The starting design is a 67-residue minibinder that lays two helices against a Staphylococcus general stress protein 17M-like domain-containing protein.

Target sequence: MKPVVKAYKNDSELEVNVAALQDKGIGNQDIYVLSLDKSRTDKIVEDTSILGIDIKKENDSERDALKRKLIGLGVDEGEIASFKSDMDDGKVYLIVTDSRVRGLL

Starting design: SSSSSSRRRRLRREYAERAAEIISALARHLRERGELSAAERNRLINDAFDAALEEMERRIEEELASD

A model of the two together, with the target as the first chain:
Amino acid sequence: MKPVVKAYKNDSELEVNVAALQDKGIGNQDIYVLSLDKSRTDKIVEDTSILGIDIKKENDSERDALKRKLIGLGVDEGEIASFKSDMDDGKVYLIVTDSRVRGLL
Amino acid sequence: SSSSSSRRRRLRREYAERAAEIISALARHLRERGELSAAERNRLINDAFDAALEEMERRIEEELASD
């Protein structure tokens, strides 16, 4: 089962899409949010009850740490080719590990 | 035909899928207990995810080395 990944600049839009996924039966335990800003991630987790991934930086840059987490979730490196520009634009990543959402995002 | 880069990518996907299933089950369990805050649950999930990541990389290297 291959995860689906999407980047959002607007956090409210991300939360609307999470609610739509939840309404369609996608479990909170299968939805992840990641950003370079822990407070931003934590707020989304509080608002939506989905899983927030922390990017602990041990001798790595924050961007390298976040990229490693995405790969660890099973995101293909080709799917994050725009990673640098996404981070420059201040985007947050939503990852869904339930394949039923591929047509919903 | 053999390609270690292709095998590594397939193994990574397989282990990531298994890890995702384990994390999903843990997250459901922690929510059902009902005694933890969202922050406390998320902390435990992150600890488990970090451990799963380390295990995945170790297992992949072992499988590629054993050929």

All structures are predicted, and every binding outcome is computed from them rather than measured.

On binder helix 1, Glu17 and Ser24 hydrogen-bond to the target's Met1 backbone and Asp30, respectively, while Ala20, Ile23 and Ala27 rest against target Thr97, Tyr32, Gln29 and Leu51. On helix 2, Asn42 and Asn46 hydrogen-bond to the target backbone at Gly52, and Ile45 meets target Leu51. Further along, binder Phe49 lies against target Ile53, Lys69, Gly72 and Leu73, and binder Asp47 and Asp50 pair with target lysines. Each candidate edits the parent sequence, meaning the best binder design up to that point.

## Candidate 1: N42V

Relative to the parent sequence, N42V is predicted to strongly disfavor complex formation. Binder Asn42 hydrogen-bonds to the backbone of Gly52 in a target strand. Valine's side chain cannot make this bond, which may explain why the variant has no reliable bound arrangement. The edit is dropped.

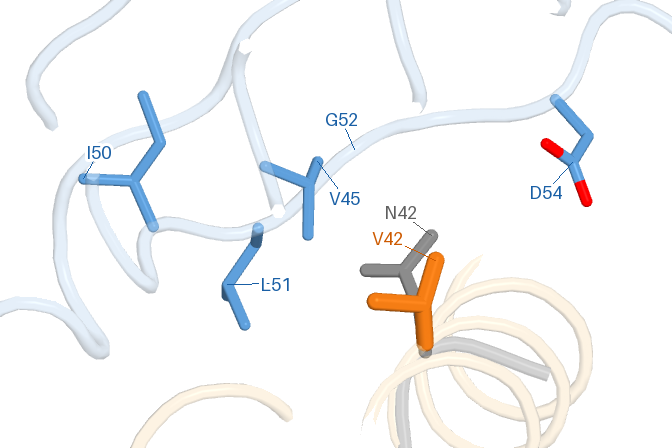
N42V overlaid on the parent pose, with the old side chain gray, the new one orange, and target residues including Val45, Gly52 and Asp54 blue. In every panel, a dashed line is a polar contact in that particular model; the description keeps to bonds found in a majority of the models.

## Candidate 2: L53K

After L53K, the binder is expected to show a large loss in affinity. Binder Leu53 covers Gly72 on a target helix, whereas the lysine variant cannot be placed with confidence. A positive charge is plausibly unwelcome beside target Arg68 and Lys69. Leucine stays.

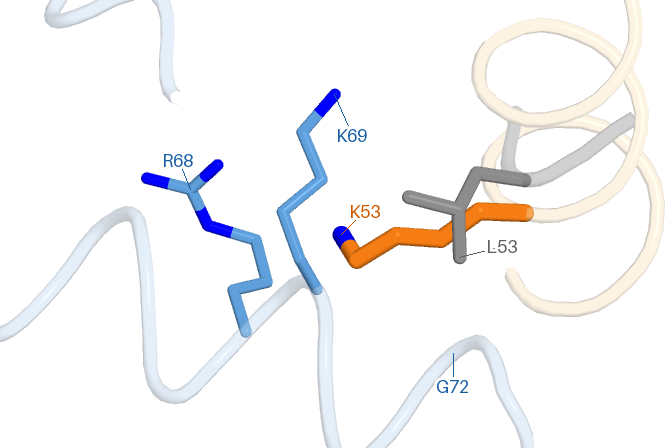
L53K overlaid on the parent pose, with target Arg68, Lys69 and Gly72.

## Candidate 3: A16I

With A16I, the binder is predicted to bind far more weakly than the parent sequence. Binder Ala16 only grazes target Gly72, Leu73 and Gly74, and isoleucine yields no convincing complex. The light contact may conceal a space too tight for a larger, branched side chain. Alanine is retained.

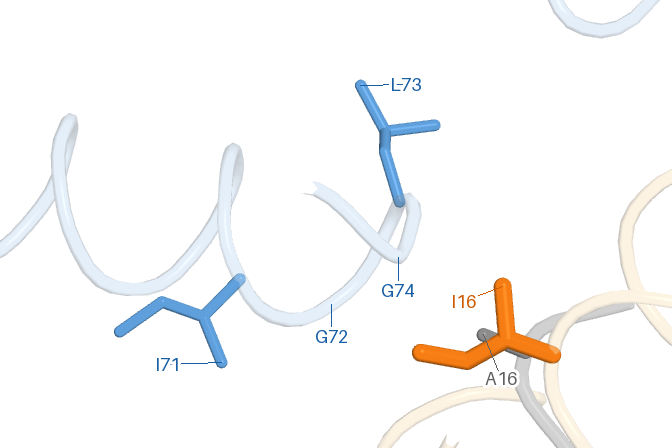
A16I overlaid on the parent pose, beside target Ile71 through Gly74.

## Candidate 4: I23V/R28P/D50A/L53Y

In this model, I23V/R28P/D50A/L53Y appears to leave the binder much worse at binding the target. No dependable pose emerges. D50A removes the charge that pairs with target Lys56 and Lys69, I23V shortens the side chain facing target Tyr32, and L53Y enlarges the one over target Gly72. R28P puts a helix-disrupting proline inside helix 1. Any of these could contribute, and none is carried forward.

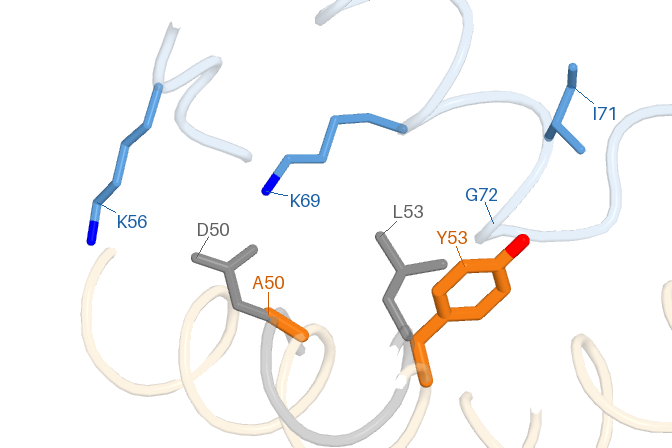
L53Y and D50A overlaid on the parent pose, with target Lys56, Lys69, Ile71 and Gly72.

## Candidate 5: S24Q

The S24Q edit is predicted to leave the binder much less able to bind the target. Glutamine keeps serine's contact with target Gln29 but hydrogen-bonds to Thr97 instead of Asp30. Packing against target Met1 and Tyr32 is lost, although new contacts form with Gly72 and Lys69. The longer side chain may shift how helix 1 sits, and it is not adopted.

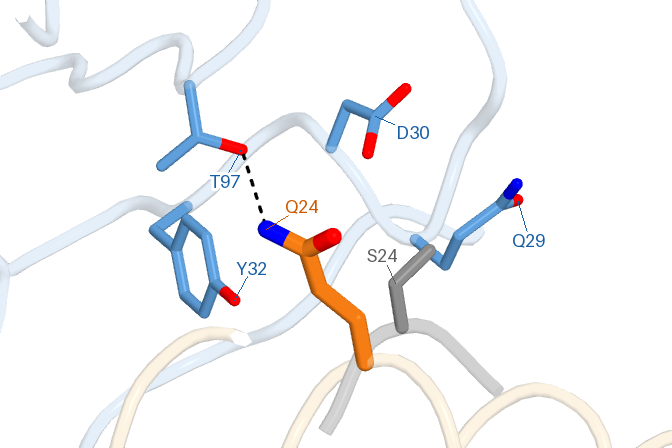
S24Q with target Gln29, Asp30, Tyr32 and Thr97.

## Candidate 6: E57F

Carrying E57F, the binder is improved in predicted binding. Binder Glu57 has no consistent partner, whereas phenylalanine lies against target Arg68 and Ile71. The ring probably extends the nonpolar interface over the isoleucine and the arginine's hydrocarbon stem. Among other shifts, binder Glu54 gains a salt bridge to target Arg68, and binder Asn46 loses contact with target Ile53. E57F enters the parent sequence.

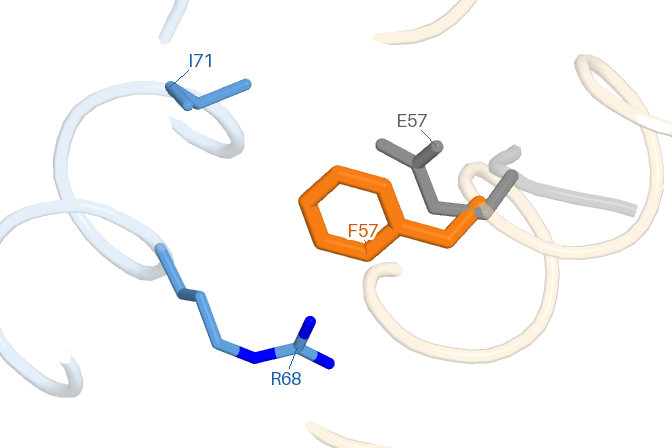
E57F with target Arg68 and Ile71.

## Candidate 7: S24E

Relative to the new parent sequence, S24E seems to strongly disfavor formation of the modelled complex. Binder Ser24 hydrogen-bonds to target Asp30, while the glutamate variant has no well-defined placement. Extra length is a likely problem, as with glutamine, and repulsion from the aspartate may compound it. Serine stays.

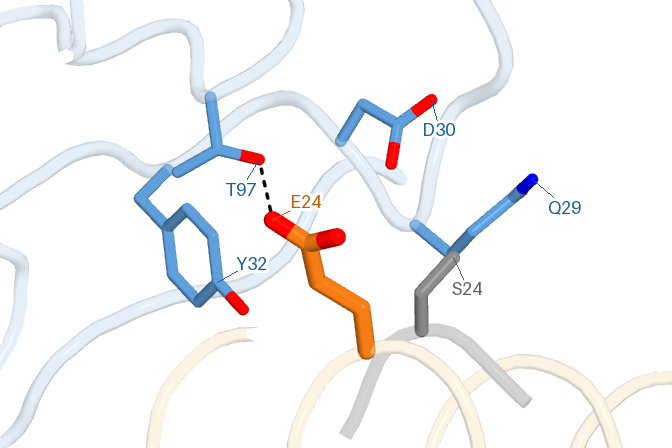
S24E with target Gln29, Asp30, Tyr32 and Thr97.

## Candidate 8: S24N

After S24N, the binder shows a large loss in computed affinity. Asparagine hydrogen-bonds to target Asp30 and Tyr32, but it gives up serine's packing against Gln29, and binder Ile23 loses its contact with Tyr32. All three larger replacements fare badly, suggesting that fit matters more here than added hydrogen bonding. The edit is dropped.

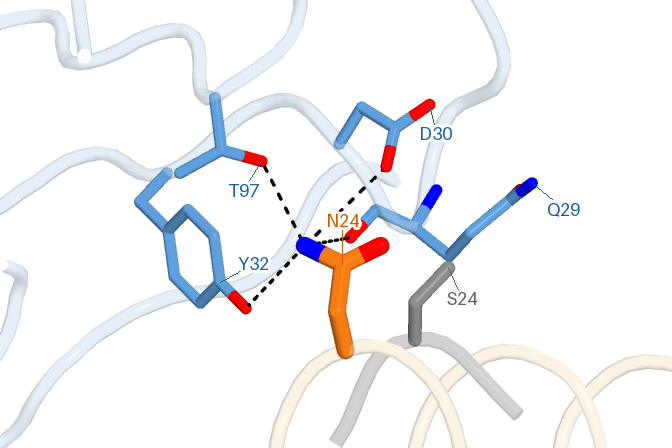
S24N with target Gln29, Asp30, Tyr32 and Thr97.

## Candidate 9: R31A

With R31A, the binder is predicted to bind about as strongly as the parent sequence. In that parent, Arg31 only brushes target Asn28 and Gln29, and alanine makes no lasting contact. The arginine apparently contributes little, but removing it brings no gain, so it remains.

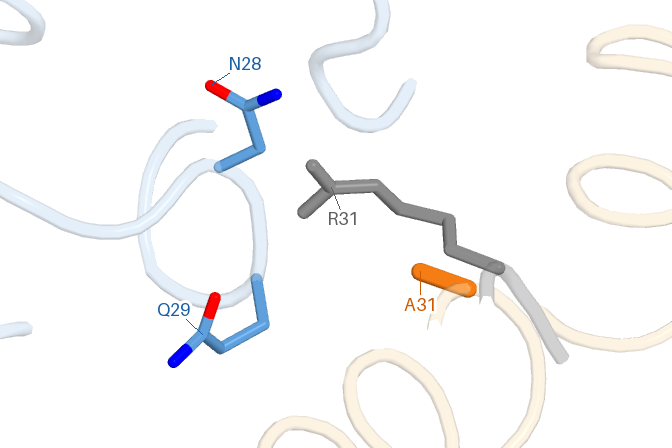
R31A with target Asn28 and Gln29.

## Candidate 10: N42S

In this model, N42S appears to leave the binder far worse at binding the target. Binder Asn42 touches target Val45 and bonds to the Gly52 backbone, and no trustworthy complex is found with serine. Together with the valine result, this suggests that the position needs both the reach and the polarity of asparagine, which is kept.

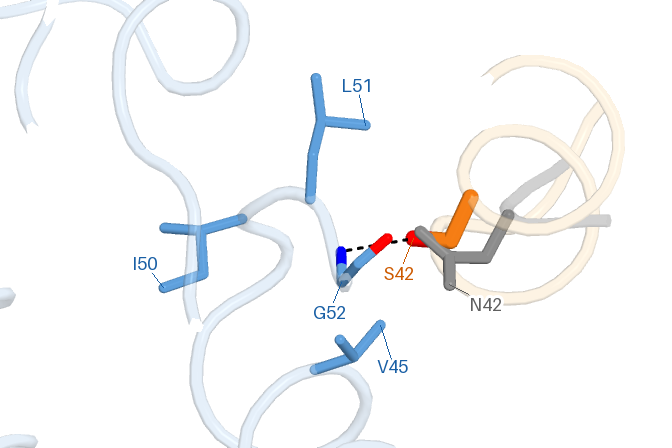
N42S with target Val45, Ile50, Leu51 and Gly52.

## Candidate 11: A39L

The A39L edit is expected to leave the binder better able to bind the target. Binder Ala39 makes no persistent contact, but leucine reaches Asp42, Val45 and Glu46 on a target helix. Covering the valine and the carbon portions of its acidic neighbors probably outweighs the contacts that binder Leu53 and Glu54 lose with target Arg68. A39L joins E57F in the parent sequence.

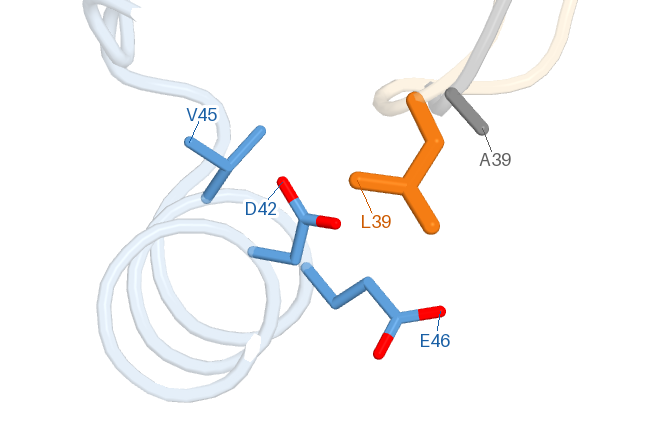
A39L with target Asp42, Val45 and Glu46.

## Candidate 12: A16F

Carrying A16F, the binder is severely impaired in predicted binding. Where alanine skims the surface, phenylalanine presses against target Gly72, Leu73, Gly74 and Thr97. However, binder Ile23, Ser24 and Ala27 lose their respective interactions with target Tyr32, Asp30 and Leu51. Bulk here seems to displace helix 1, consistent with the isoleucine result. Alanine stays.

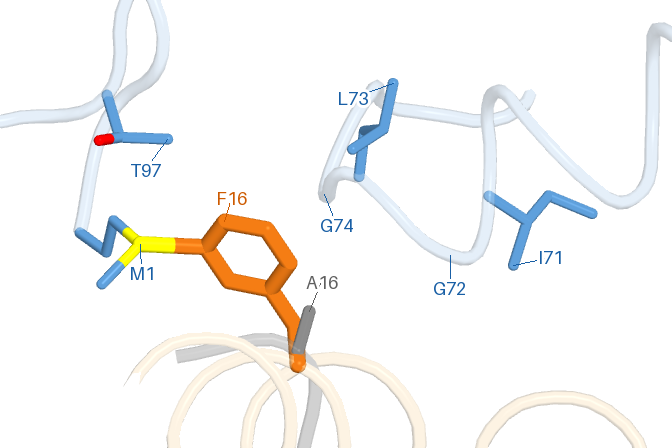
A16F with target Met1, Ile71 through Gly74, and Thr97.

## Candidate 13: R10E

Relative to the parent sequence, R10E is predicted to leave complex formation essentially unaffected. Neither side chain at this helix 1 position engages the target consistently, which probably explains why a charge reversal is tolerated. The parent is unchanged.

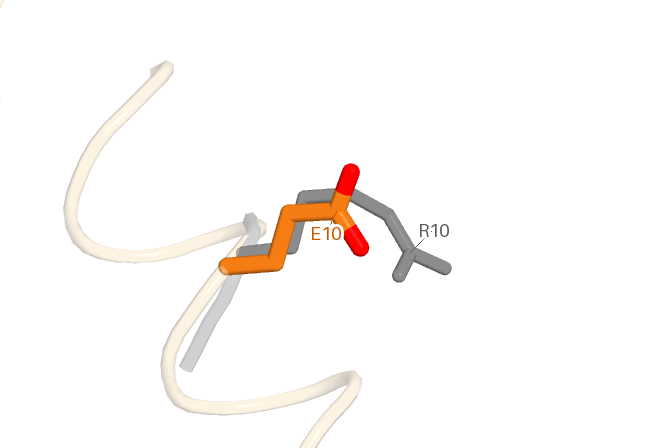
R10E, with no target residue near enough to be drawn.

## Candidate 14: A20V

After A20V, the binder is expected to show roughly the same affinity as the parent sequence. Binder Ala20 lightly touches target Tyr32 and Thr97, while valine sits against Leu73 and Thr97. Binder Ala16 and Leu53 also gain contact with target Gly72. The contacts do not explain the lack of benefit, and the edit is not adopted here.

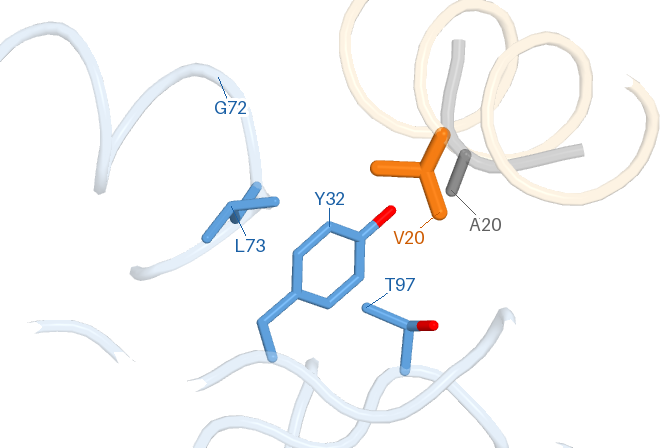
A20V with target Tyr32, Gly72, Leu73 and Thr97.

## Candidate 15: I45V

With I45V, the binder is computed to bind much more weakly. Both side chains meet target Leu51, but binder Ile23, Phe49 and Met56 lose contact with target Tyr32, Ile53 and Ile71, respectively. New contacts elsewhere apparently do not compensate. Isoleucine's extra carbon may help set how the helices rest on the target, and it is retained.

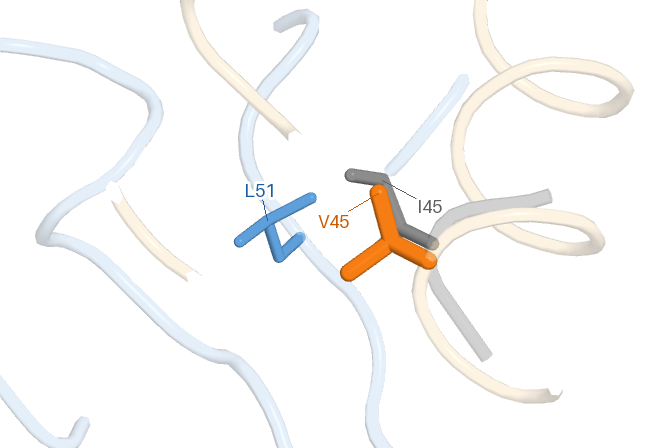
I45V with target Leu51.

## Candidate 16: E17P

In this model, E17P appears to leave the binder worse at binding the target. The hydrogen bond to the target's Met1 backbone disappears, and proline offers no stable contact in its place. Proline may also distort helix 1: among other shifts, binder Arg12 approaches the like-charged target Lys67. The edit is dropped.

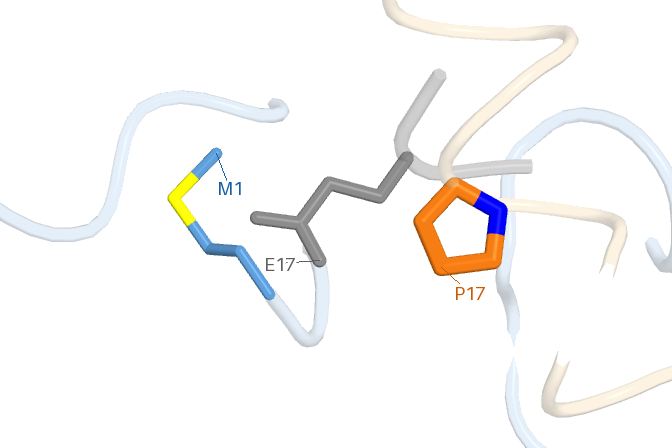
E17P with target Met1.

## Candidate 17: L39I

The L39I edit is predicted to leave the binder about as able to bind the target. Isoleucine meets target Asp42, Val45 and Glu46 just as leucine does, suggesting that this patch accepts either shape of aliphatic side chain. Leucine stays.

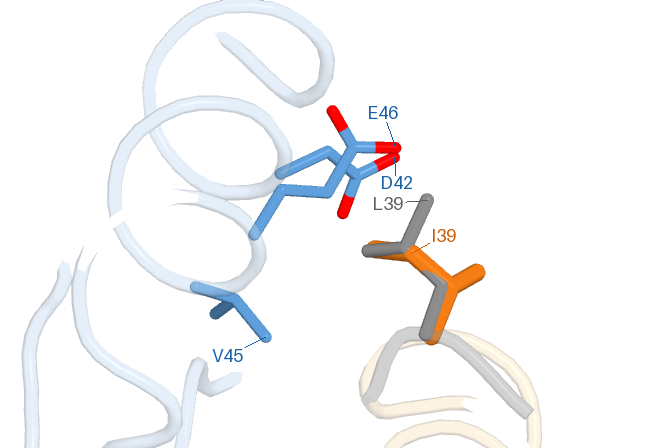
L39I with target Asp42, Val45 and Glu46.

## Candidate 18: A20V/A25G/R31E/A38P

Carrying A20V/A25G/R31E/A38P, the binder is improved in predicted binding over the parent sequence. Binder Val20 again meets target Leu73 and Thr97, position 25 still has no regular partner, and Glu31 hydrogen-bonds to target Asn28 where arginine bonds to Gln29. Binder Pro38 rests on target Val45, which alanine only grazes, and binder Arg41 gains a bond to the target's Ser49 backbone. Proline is probably tolerated because it sits near the start of helix 2. A20V alone is neutral, and no single edit can be credited. All four are carried forward.

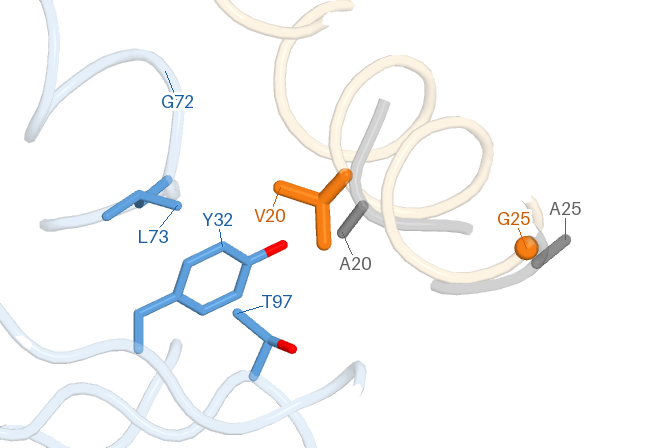
A20V and A25G with target Tyr32, Gly72, Leu73 and Thr97.

## Final design and target preferences

The best design overall is candidate 18, which carries A20V/A25G/R31E/A38P/A39L/E57F and is predicted to bind far better than the start, with a confidently modelled interface.

Final sequence: SSSSSSRRRRLRREYAERAVEIISGLARHLEERGELSPLERNRLINDAFDAALEEMFRRIEEELASD

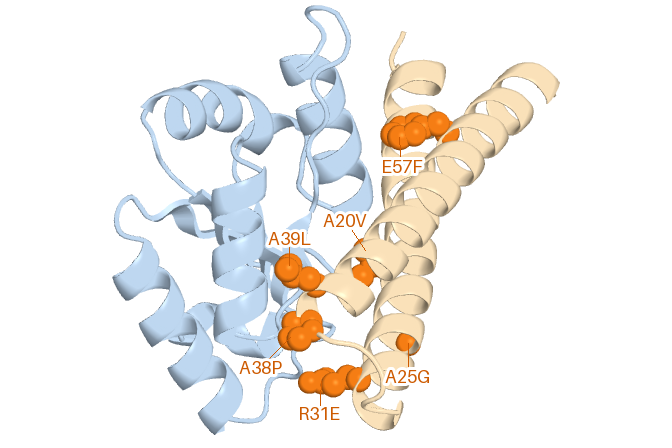
The whole final complex, with the target pale blue, the binder pale orange, and side chains that differ from the start as orange spheres.

The predictions favor a helix 2 that combines hydrogen bonds to the target backbone with nonpolar packing. Binder position 42 calls for asparagine against target Gly52, position 45 prefers isoleucine to valine against target Leu51, and position 53 prefers leucine to lysine over target Gly72. Binder Asn46, Phe49 and Asp50 supply backbone bonds, aromatic packing and a salt bridge, though none is tested alone. The clearest gains extend this face at either end, with leucine or isoleucine at position 39 over target Val45 and phenylalanine at position 57 against target Arg68 and Ile71.

On helix 1, the predictions favor small residues at close approaches: alanine at position 16 beside target Gly72 and serine at position 24 beside target Asp30. Binder positions 10, 20 and 31 tolerate the substitutions tried. The changes to avoid on this helix are proline at position 17 and larger side chains at 16 or 24, where new local contacts can come at the expense of the surrounding interface.